Side-chain swaps in a minibinder directed at a cyclophilin-like protein

The target was a cyclophilin-like domain-containing protein from Alphaproteobacteria. Its binding site combined strand residues with neighbouring loops and was rich in aromatic and proline rings. The binder was a 92-residue miniprotein. All structures and binding effects described here are model predictions, and experiments might show otherwise.

Target sequence: MGSAGCGRAEPSDTPAKADATPPDVGKNRRPTVSTIEIVSGDRRWTARIDDTPAARDFLAQLPLKLTLKDFGGNEKIADLPRRLTREGAPDAITPRAGDVAFYAPWGNLAIFYGHGHHSPGLVPLGRIEGDVSALAGGRPVTVSIDRAATGG

Starting binder sequence: DINEIFFKVAKEEGFKVLGAKFIEDKAKGESRFIFVVETPNGKELEVVLTITQNSLILKRGNLRFQLPRDSSEEEIYEFFKSYLKALRILNQ

The two are predicted to dock like this:
């Protein structure tokens, strides 16, 4: 019964938590979606990053500058400075163009621009939004990778 | 799916399959699977399956097995099983 029932001798008549009446429920939660940017010269890719233990380990290593090398004609790879946890990760995935992943046995970041085979040891991290065709081809690509601005 | 037969046999023989990569060389008509496995006693090894026009080849150091490409799934199953048994014994 929510009228200001505290009309007793208090001129404030504020509820017992009047300044906490605005519940901190407004925006006290953090967004769970993380976004990174991958930049090479004029080229820029944005990726959404999963909210998983491996993905958090990856984000904790940013910013990074990596030279991505072609592997297998469907992905670009580079070693990460530190390995990622496999906690909670699936045993395997079948990668698709746009997938961002970590290959645990070799310790490398993998960014797919083509379809791959069912791959044990491939830990999903997220996906590039939009077209990845510019990553194709055998030439290495030097990229800077960092988190997008907070809030986005 | 030849890699799926490998995964099944490896599990049955007590190995964990930690990774698999596929490489295709279209100019030669050849491809390779590079499997990373853990033996029952915890040793990590690479197993390279080479697929040529005519053959399936498993090789690691001096251990080499070969089978015709057109072999049945049952023959491929036994091929993988025999190789993995040998690999397990050599790495105990």
């Amino acid at each position: 019964m929510g009228s200001a029932g505290c009309g007793r001798a208090e001129p404030s008549d504020t509820p017992a938590k009047a300044d906490a009446t605005p519940p901190d429920v407004g925006k006290n939660r953090r967004p769970t979606v993380s976004t990174i940017e991958i930049v090479s010269g004029d080229r820029r890719w944005t990726a959404r990053i999963d909210d998983t233990p491996a993905a958090r380990d990856f984000l904790a290593q940013l910013p990074l500058k990596l030279t991505l090398k072609d592997f297998g004609g469907n992905e670009k790879i580079a070693d990460l400075p530190r390995r990622l946890t496999r906690e909670g990760a699936p045993d395997a995935i079948t990668p698709r163009a746009g997938d961002v992943a970590f290959y645990a046995p070799w310790g490398n970041l993998a960014i797919f621009y083509g379809h791959g085979h069912h791959s044990p040891g491939l830990v999903p991290l997220g996906r590039i939004e939009g077209d990845v065709s510019a990553l194709a081809g055998g030439r290495p690509v030097t990229v800077s990778i960092d988190r997008a601005a907070t809030g986005g | 799916d030849i890699n799926e037969i490998f995964f099944k046999v490896a599990k049955e023989e007590g190995f964990k399959v930690l990774g698999a990569k596929f490489i295709e060389d279209k100019a030669k008509g050849e491809s390779r699977f590079i499997f990373v496995v853990e033996t029952p006693n915890g040793k990590e090894l690479e197993v390279v399956l080479t697929i040529t026009q005519n053959s399936l080849i498993l090789k690691r150091g001096n251990l080499r097995f070969q089978l015709p490409r057109d072999s049945s799934e049952e023959e491929i199953y036994e091929f993988f099983k025999s190789y993995l048994k040998a690999l397990r014994i050599l790495n105990q």

In the starting model, the binder's first strand lay along the site. Its Leu18 and Ala20 formed backbone hydrogen bonds with target Gly121 and Pro120, respectively, and its Lys21 formed a salt bridge with target Glu75. The binder's first helix and its second and third strands supplied further contacts. Each step was made on the current lead, initially this design, and compared with it.

Step 1 swapped Ala20 to Ile in the binder's first strand and was inferior by the score. Isoleucine kept the backbone hydrogen bonds to target Tyr103 and Pro120, and it packed against Ser119 as well as Pro120. However, binder Phe7 lost contact with target His118, and binder Val17 with target Pro120. The branched side chain may have gained local packing at its neighbours' expense.

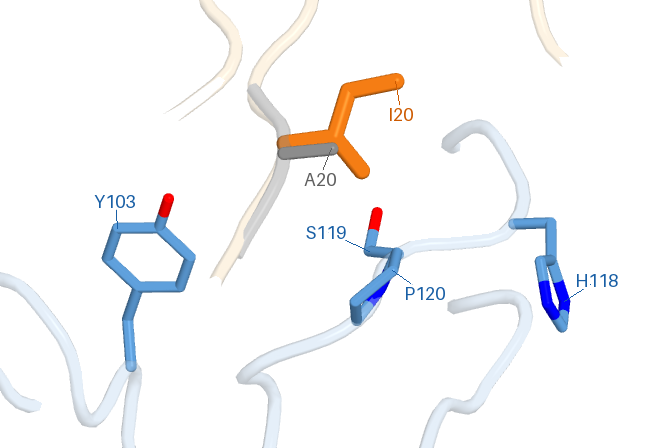
Ala20 to Ile, with the old side chain in gray, the new one in orange, and target Tyr103, His118, Ser119 and Pro120 in blue. These views use one predicted model apiece and draw its polar contacts as dashes; the description keeps to bonds found in a majority of the models.

Step 2 combined Asn3 to Tyr, Gly19 to Ala and Glu46 to Asn, and the variant was far inferior by the score. It could not be placed reliably on the target. Previously, Asn3 in the binder's helix had grazed target His118, and Glu46 in its third strand had hydrogen-bonded to target Trp106. Gly19 in its first strand had lightly touched target Tyr103, Pro105, Pro120 and Gly121. Crowding by the added methyl group or loss of the hydrogen bond could have been responsible, but the swaps were not tested separately.

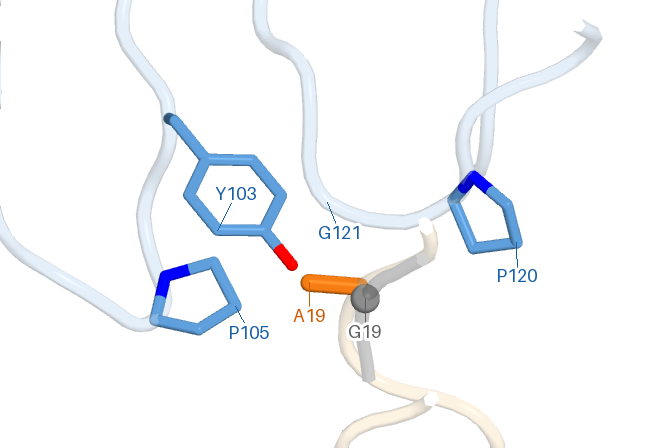
Gly19 to Ala, overlaid on the earlier pose beside target Tyr103, Pro105, Pro120 and Gly121.

In step 3, Ala20 to Pro together with Phe33 to Leu proved far inferior by the score. No dependable binding arrangement emerged. Proline lacks an amide hydrogen and restricts the backbone, so it probably disrupted the pairing of binder position 20 with target Pro120. The other swap removed a second-strand ring that had rested against target His117, which may also have mattered.

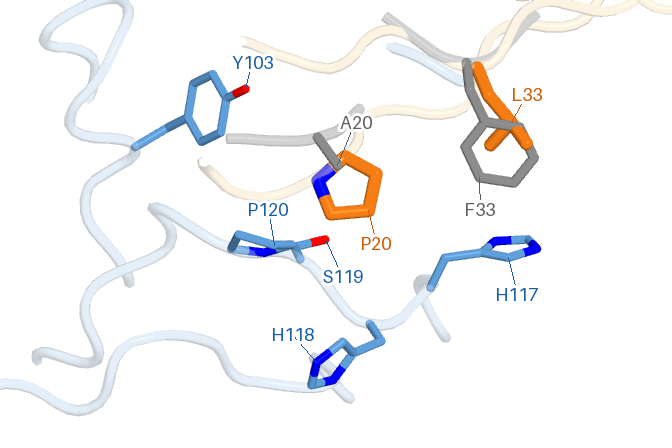
Ala20 to Pro and Phe33 to Leu, overlaid on the earlier pose near target Tyr103, His117 and Pro120.

Ala20 to Glu, in step 4, gave an inferior design by the score. The binder adopted a different pose, in which Glu20 hydrogen-bonded to target Tyr103 and lay against Tyr103 and Trp106. This position no longer paired with the backbone of target Pro120. The shift suggested that a longer, charged side chain was poorly accommodated where alanine had been.

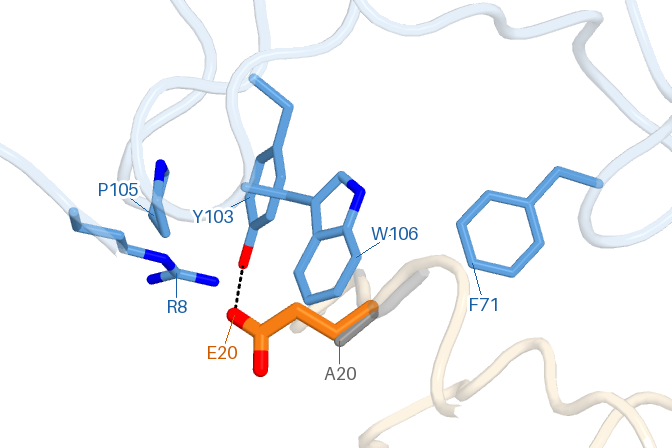
Ala20 to Glu, with the old binder overlaid on the new pose near target Phe71, Tyr103, Pro105 and Trp106.

Step 5 changed Phe22 to Leu in the first strand and left the score essentially unchanged. Leucine still touched target His117, although binder Phe33 no longer did. An aliphatic side chain thus appeared able to stand in for the ring, but it offered no advantage and was not kept.

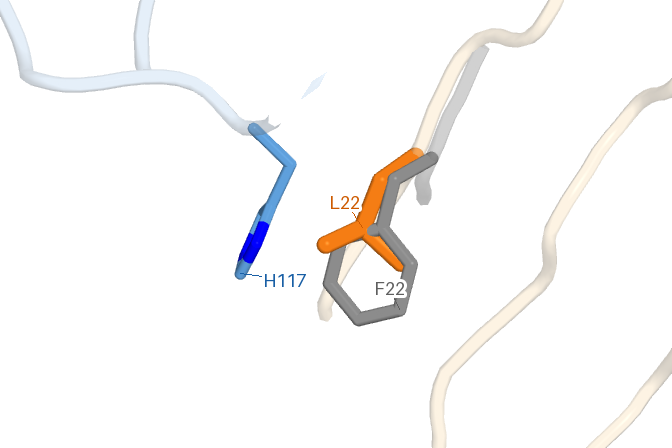
Phe22 to Leu beside target His117.

Step 6, Lys21 to Glu in the same strand, was far inferior by the score. Lysine had lain against target Phe71, Tyr103 and Trp106 while pairing with Glu75, an environment suited to a long hydrocarbon chain with a positive tip. The variant had no trustworthy pose. Glutamate presumably offered less packing and replaced the salt bridge with repulsion between like charges.

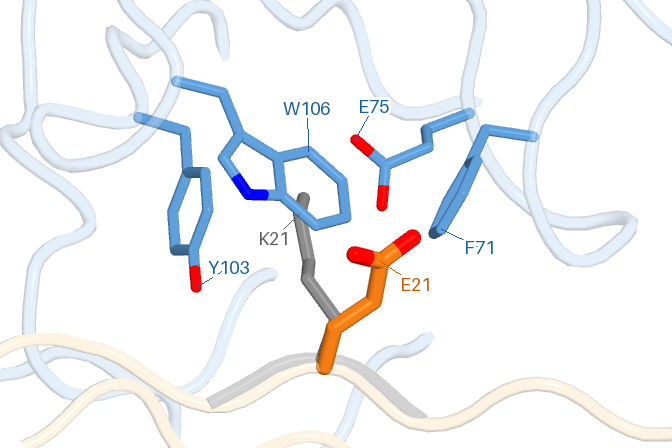
Lys21 to Glu, overlaid on the earlier pose among target Phe71, Glu75, Tyr103 and Trp106.

With Glu4 to Arg in the first helix, step 7 scored about level with the current lead and was not adopted. Both side chains only brushed target His118. Charge seemed to matter little at this peripheral position, in contrast to binder position 21.

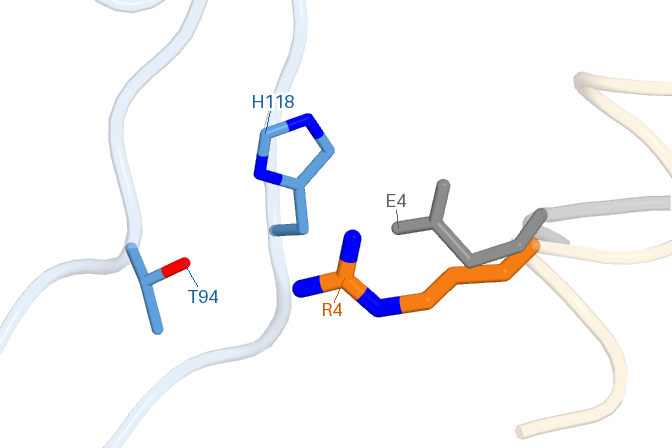
Glu4 to Arg near target Thr94 and His118.

Step 8 swapped Leu18 to Phe in the first strand, and the result was inferior by the score. The backbone hydrogen bond with target Gly121 was present with either residue, so the contacts did not explain the decline. The starting design remained the current lead.

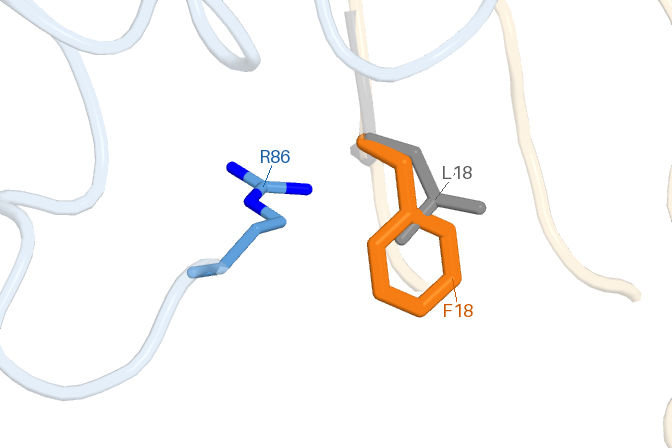
Leu18 to Phe near target Arg86.

Step 9 paired Glu4 to Tyr with Ala20 to Met and was superior by the score. Tyr4 packed against target His118, which glutamate had scarcely reached, while binder Phe7 lost its contact with that histidine. Met20 preserved the backbone bonds to target Tyr103 and Pro120, and its side chain met His117 instead of Pro120. A broad ring and a flexible nonpolar chain could each suit these histidines, so the gain could not be assigned to either. Both swaps were carried forward.

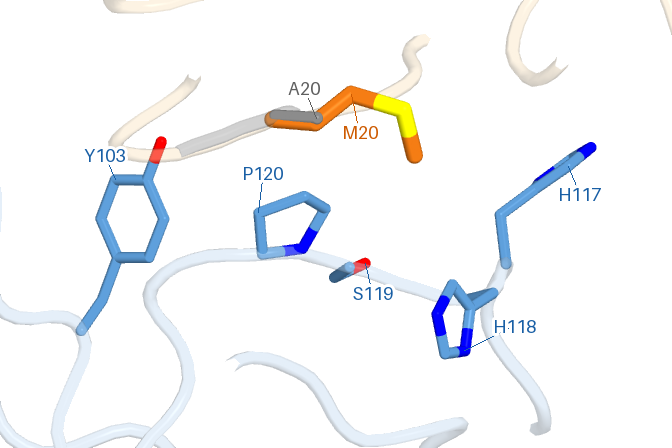
Ala20 to Met beside target Tyr103, His117, His118, Ser119 and Pro120.

Met20 to Tyr followed in step 10 and was far inferior by the score. The backbone bonds survived, but the side chain lay against target Ser119 and Pro120 rather than His117, and binder Phe33 also lost contact with His117. As with isoleucine, a bulky residue less flexible than methionine seemed to disturb the surrounding packing.

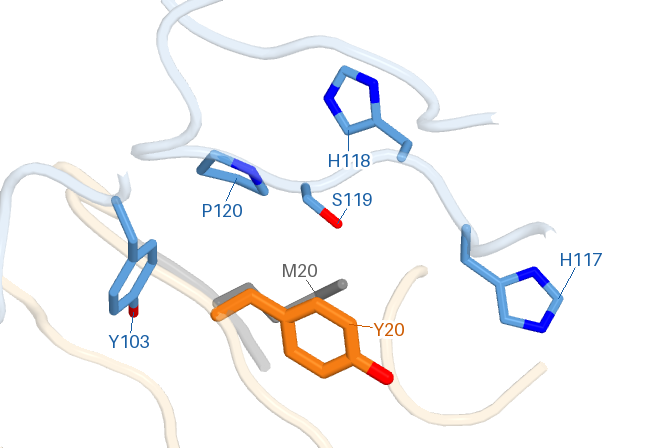
Met20 to Tyr with target Tyr103 and the loop from His117 to Pro120.

In step 11, Ile23 to Ala in the first strand was superior by the score and became part of the current lead. Both residues touched target Phe71, so the contacts gave no clear reason for the gain. One possibility was that the smaller side chain let the strand settle more comfortably against the ring.

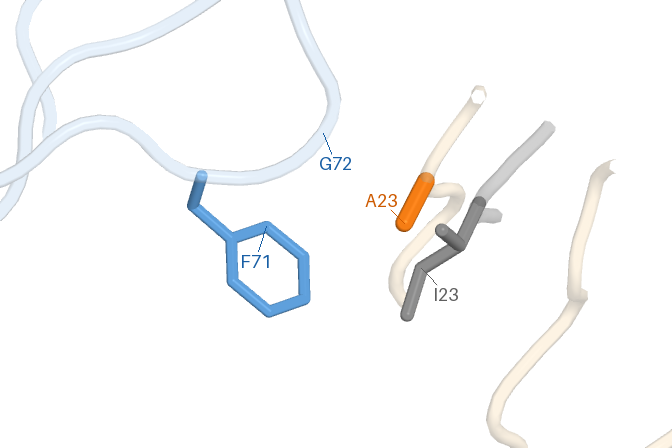
Ile23 to Ala beside target Phe71 and Gly72.

Step 12 introduced Val17 to Trp and Phe33 to Gln, yielding a design far inferior by the score. Its position on the target was uncertain. In the current lead, Val17 in the first strand had rested on target Pro120, and Phe33 in the second on target His117. Tryptophan may have been too large for the former contact, or glutamine too polar for the latter.

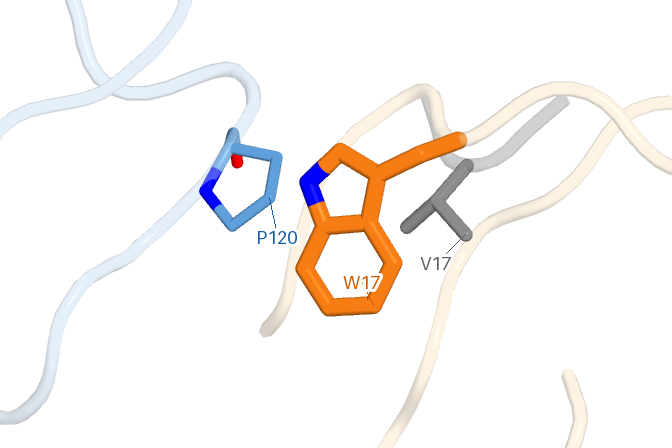
Val17 to Trp, overlaid on the earlier pose next to target Pro120.

Asp1 to Glu, in step 13, made no appreciable difference to the score. Neither residue maintained contact with the target from the binder's amino-terminal loop, and the charge was conserved. The current lead was retained.

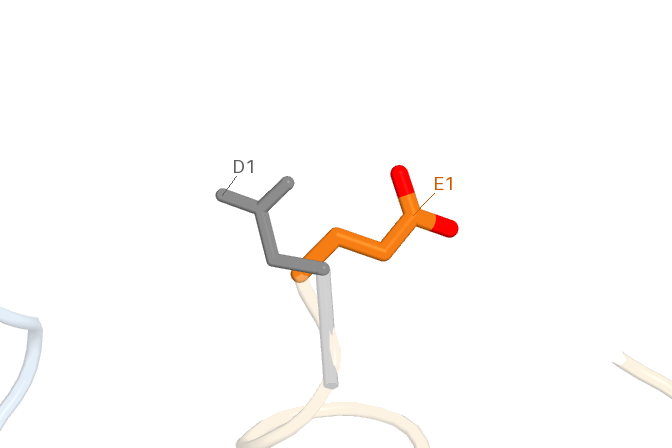
Asp1 to Glu, with no target residue near enough to be drawn.

Step 14 combined Asp1 to Glu, Met20 to Ala and Phe22 to Tyr, and this variant was superior by the score. Ala20 gave up methionine's contact with target His117, but its backbone bonded to Ser119 in addition to Tyr103 and Pro120. Binder Tyr22 stayed against target His117, and binder Phe7 regained contact with target His118. Glu1 still had no steady contact and had been neutral alone, so the benefit probably arose at position 20, position 22 or both. All three swaps entered the current lead.

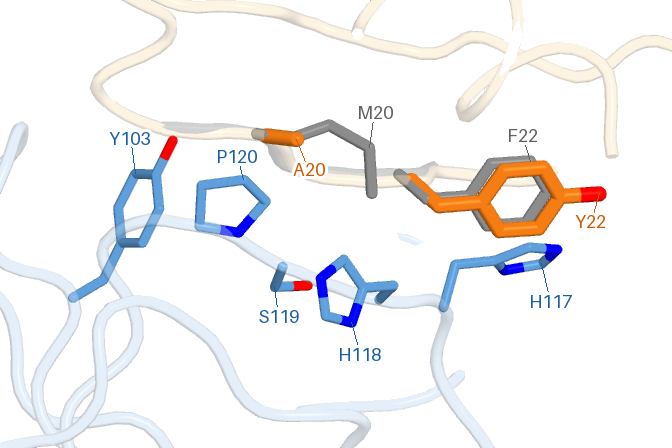
Met20 to Ala and Phe22 to Tyr near target Tyr103, His117, His118, Ser119 and Pro120.

Tyr4 to Leu with Ala20 to Met, in step 15, was inferior by the score. Leu4 made no lasting contact with the target, and binder Phe7 also lost its hold on target His118. Met20 again reached target His117 but lacked the backbone bond to Ser119. Since methionine had been part of a superior variant alongside Tyr4, leaving His118 without either aromatic partner was a plausible cause, although neither swap was isolated.

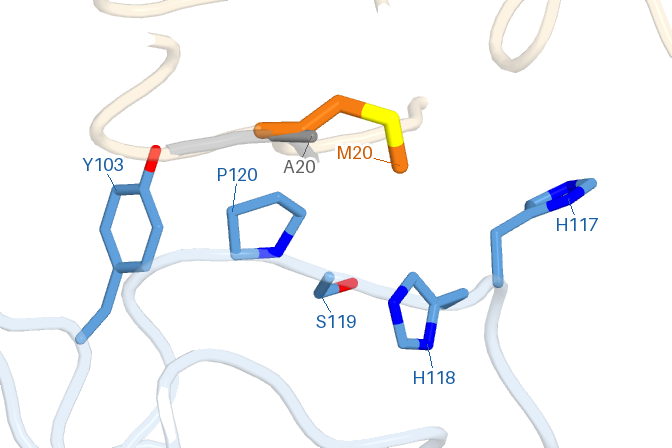
Ala20 to Met with target Tyr103 and the loop from His117 to Pro120.

Step 16 brought together Ala20 to Leu, Lys21 to Gln and Tyr22 to Phe, and it was far inferior by the score. The complex could not be modelled with confidence. Neutral glutamine could not reproduce the salt bridge to target Glu75, leucine added bulk beside the target's Pro120 loop, and phenylalanine removed a hydroxyl from the ring facing target His117. Earlier single swaps at positions 20 and 21 made the first two changes the likelier causes.

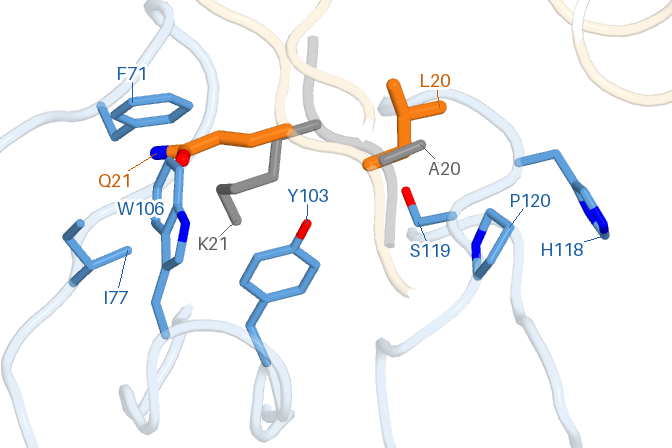
Ala20 to Leu and Lys21 to Gln, overlaid on the earlier pose near target Phe71, Tyr103, Trp106 and Pro120.

The best design overall came from step 14. It was far superior to the start by the score, and its interface was predicted with confidence. Its net swaps were Asp1 to Glu, Glu4 to Tyr, Phe22 to Tyr and Ile23 to Ala.

Final binder sequence: EINYIFFKVAKEEGFKVLGAKYAEDKAKGESRFIFVVETPNGKELEVVLTITQNSLILKRGNLRFQLPRDSSEEEIYEFFKSYLKALRILNQ

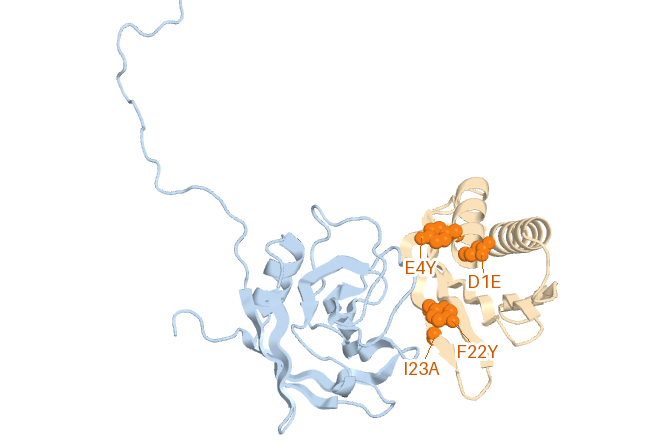
The final complex, with the target in pale blue, the binder in pale orange and the side chains that differ from the start as orange spheres.

Overall, the predictions favored a binder strand held by backbone hydrogen bonds, from Ala20 to target Tyr103, Ser119 and Pro120, and from Glu24 to target Gly72. Along that strand they favored alanine at position 20, with methionine workable in some combinations, and lysine at 21 to lie against the target's aromatic cluster and pair with Glu75. A small residue was preferred at 23, against target Phe71. The favored design also placed aromatic rings on the target's histidines, with binder Tyr4 and Phe7 on His118 and binder Tyr22 and Phe33 on His117, although leucine was tolerated at 22. Nonpolar binder residues Val17, Val36 and Ile34 covered target Pro120, Pro105 and Trp106, respectively, and binder Glu46 hydrogen-bonded to Trp106, though none of these was varied alone.

The predictions argued against isoleucine, tyrosine or glutamate at binder position 20, charge reversal at 21 and phenylalanine at 18. On the weaker evidence of combined swaps, they also disfavored proline or leucine at 20, glutamine at 21, added bulk at 17 or 19, and removal of the rings at 4 or 33.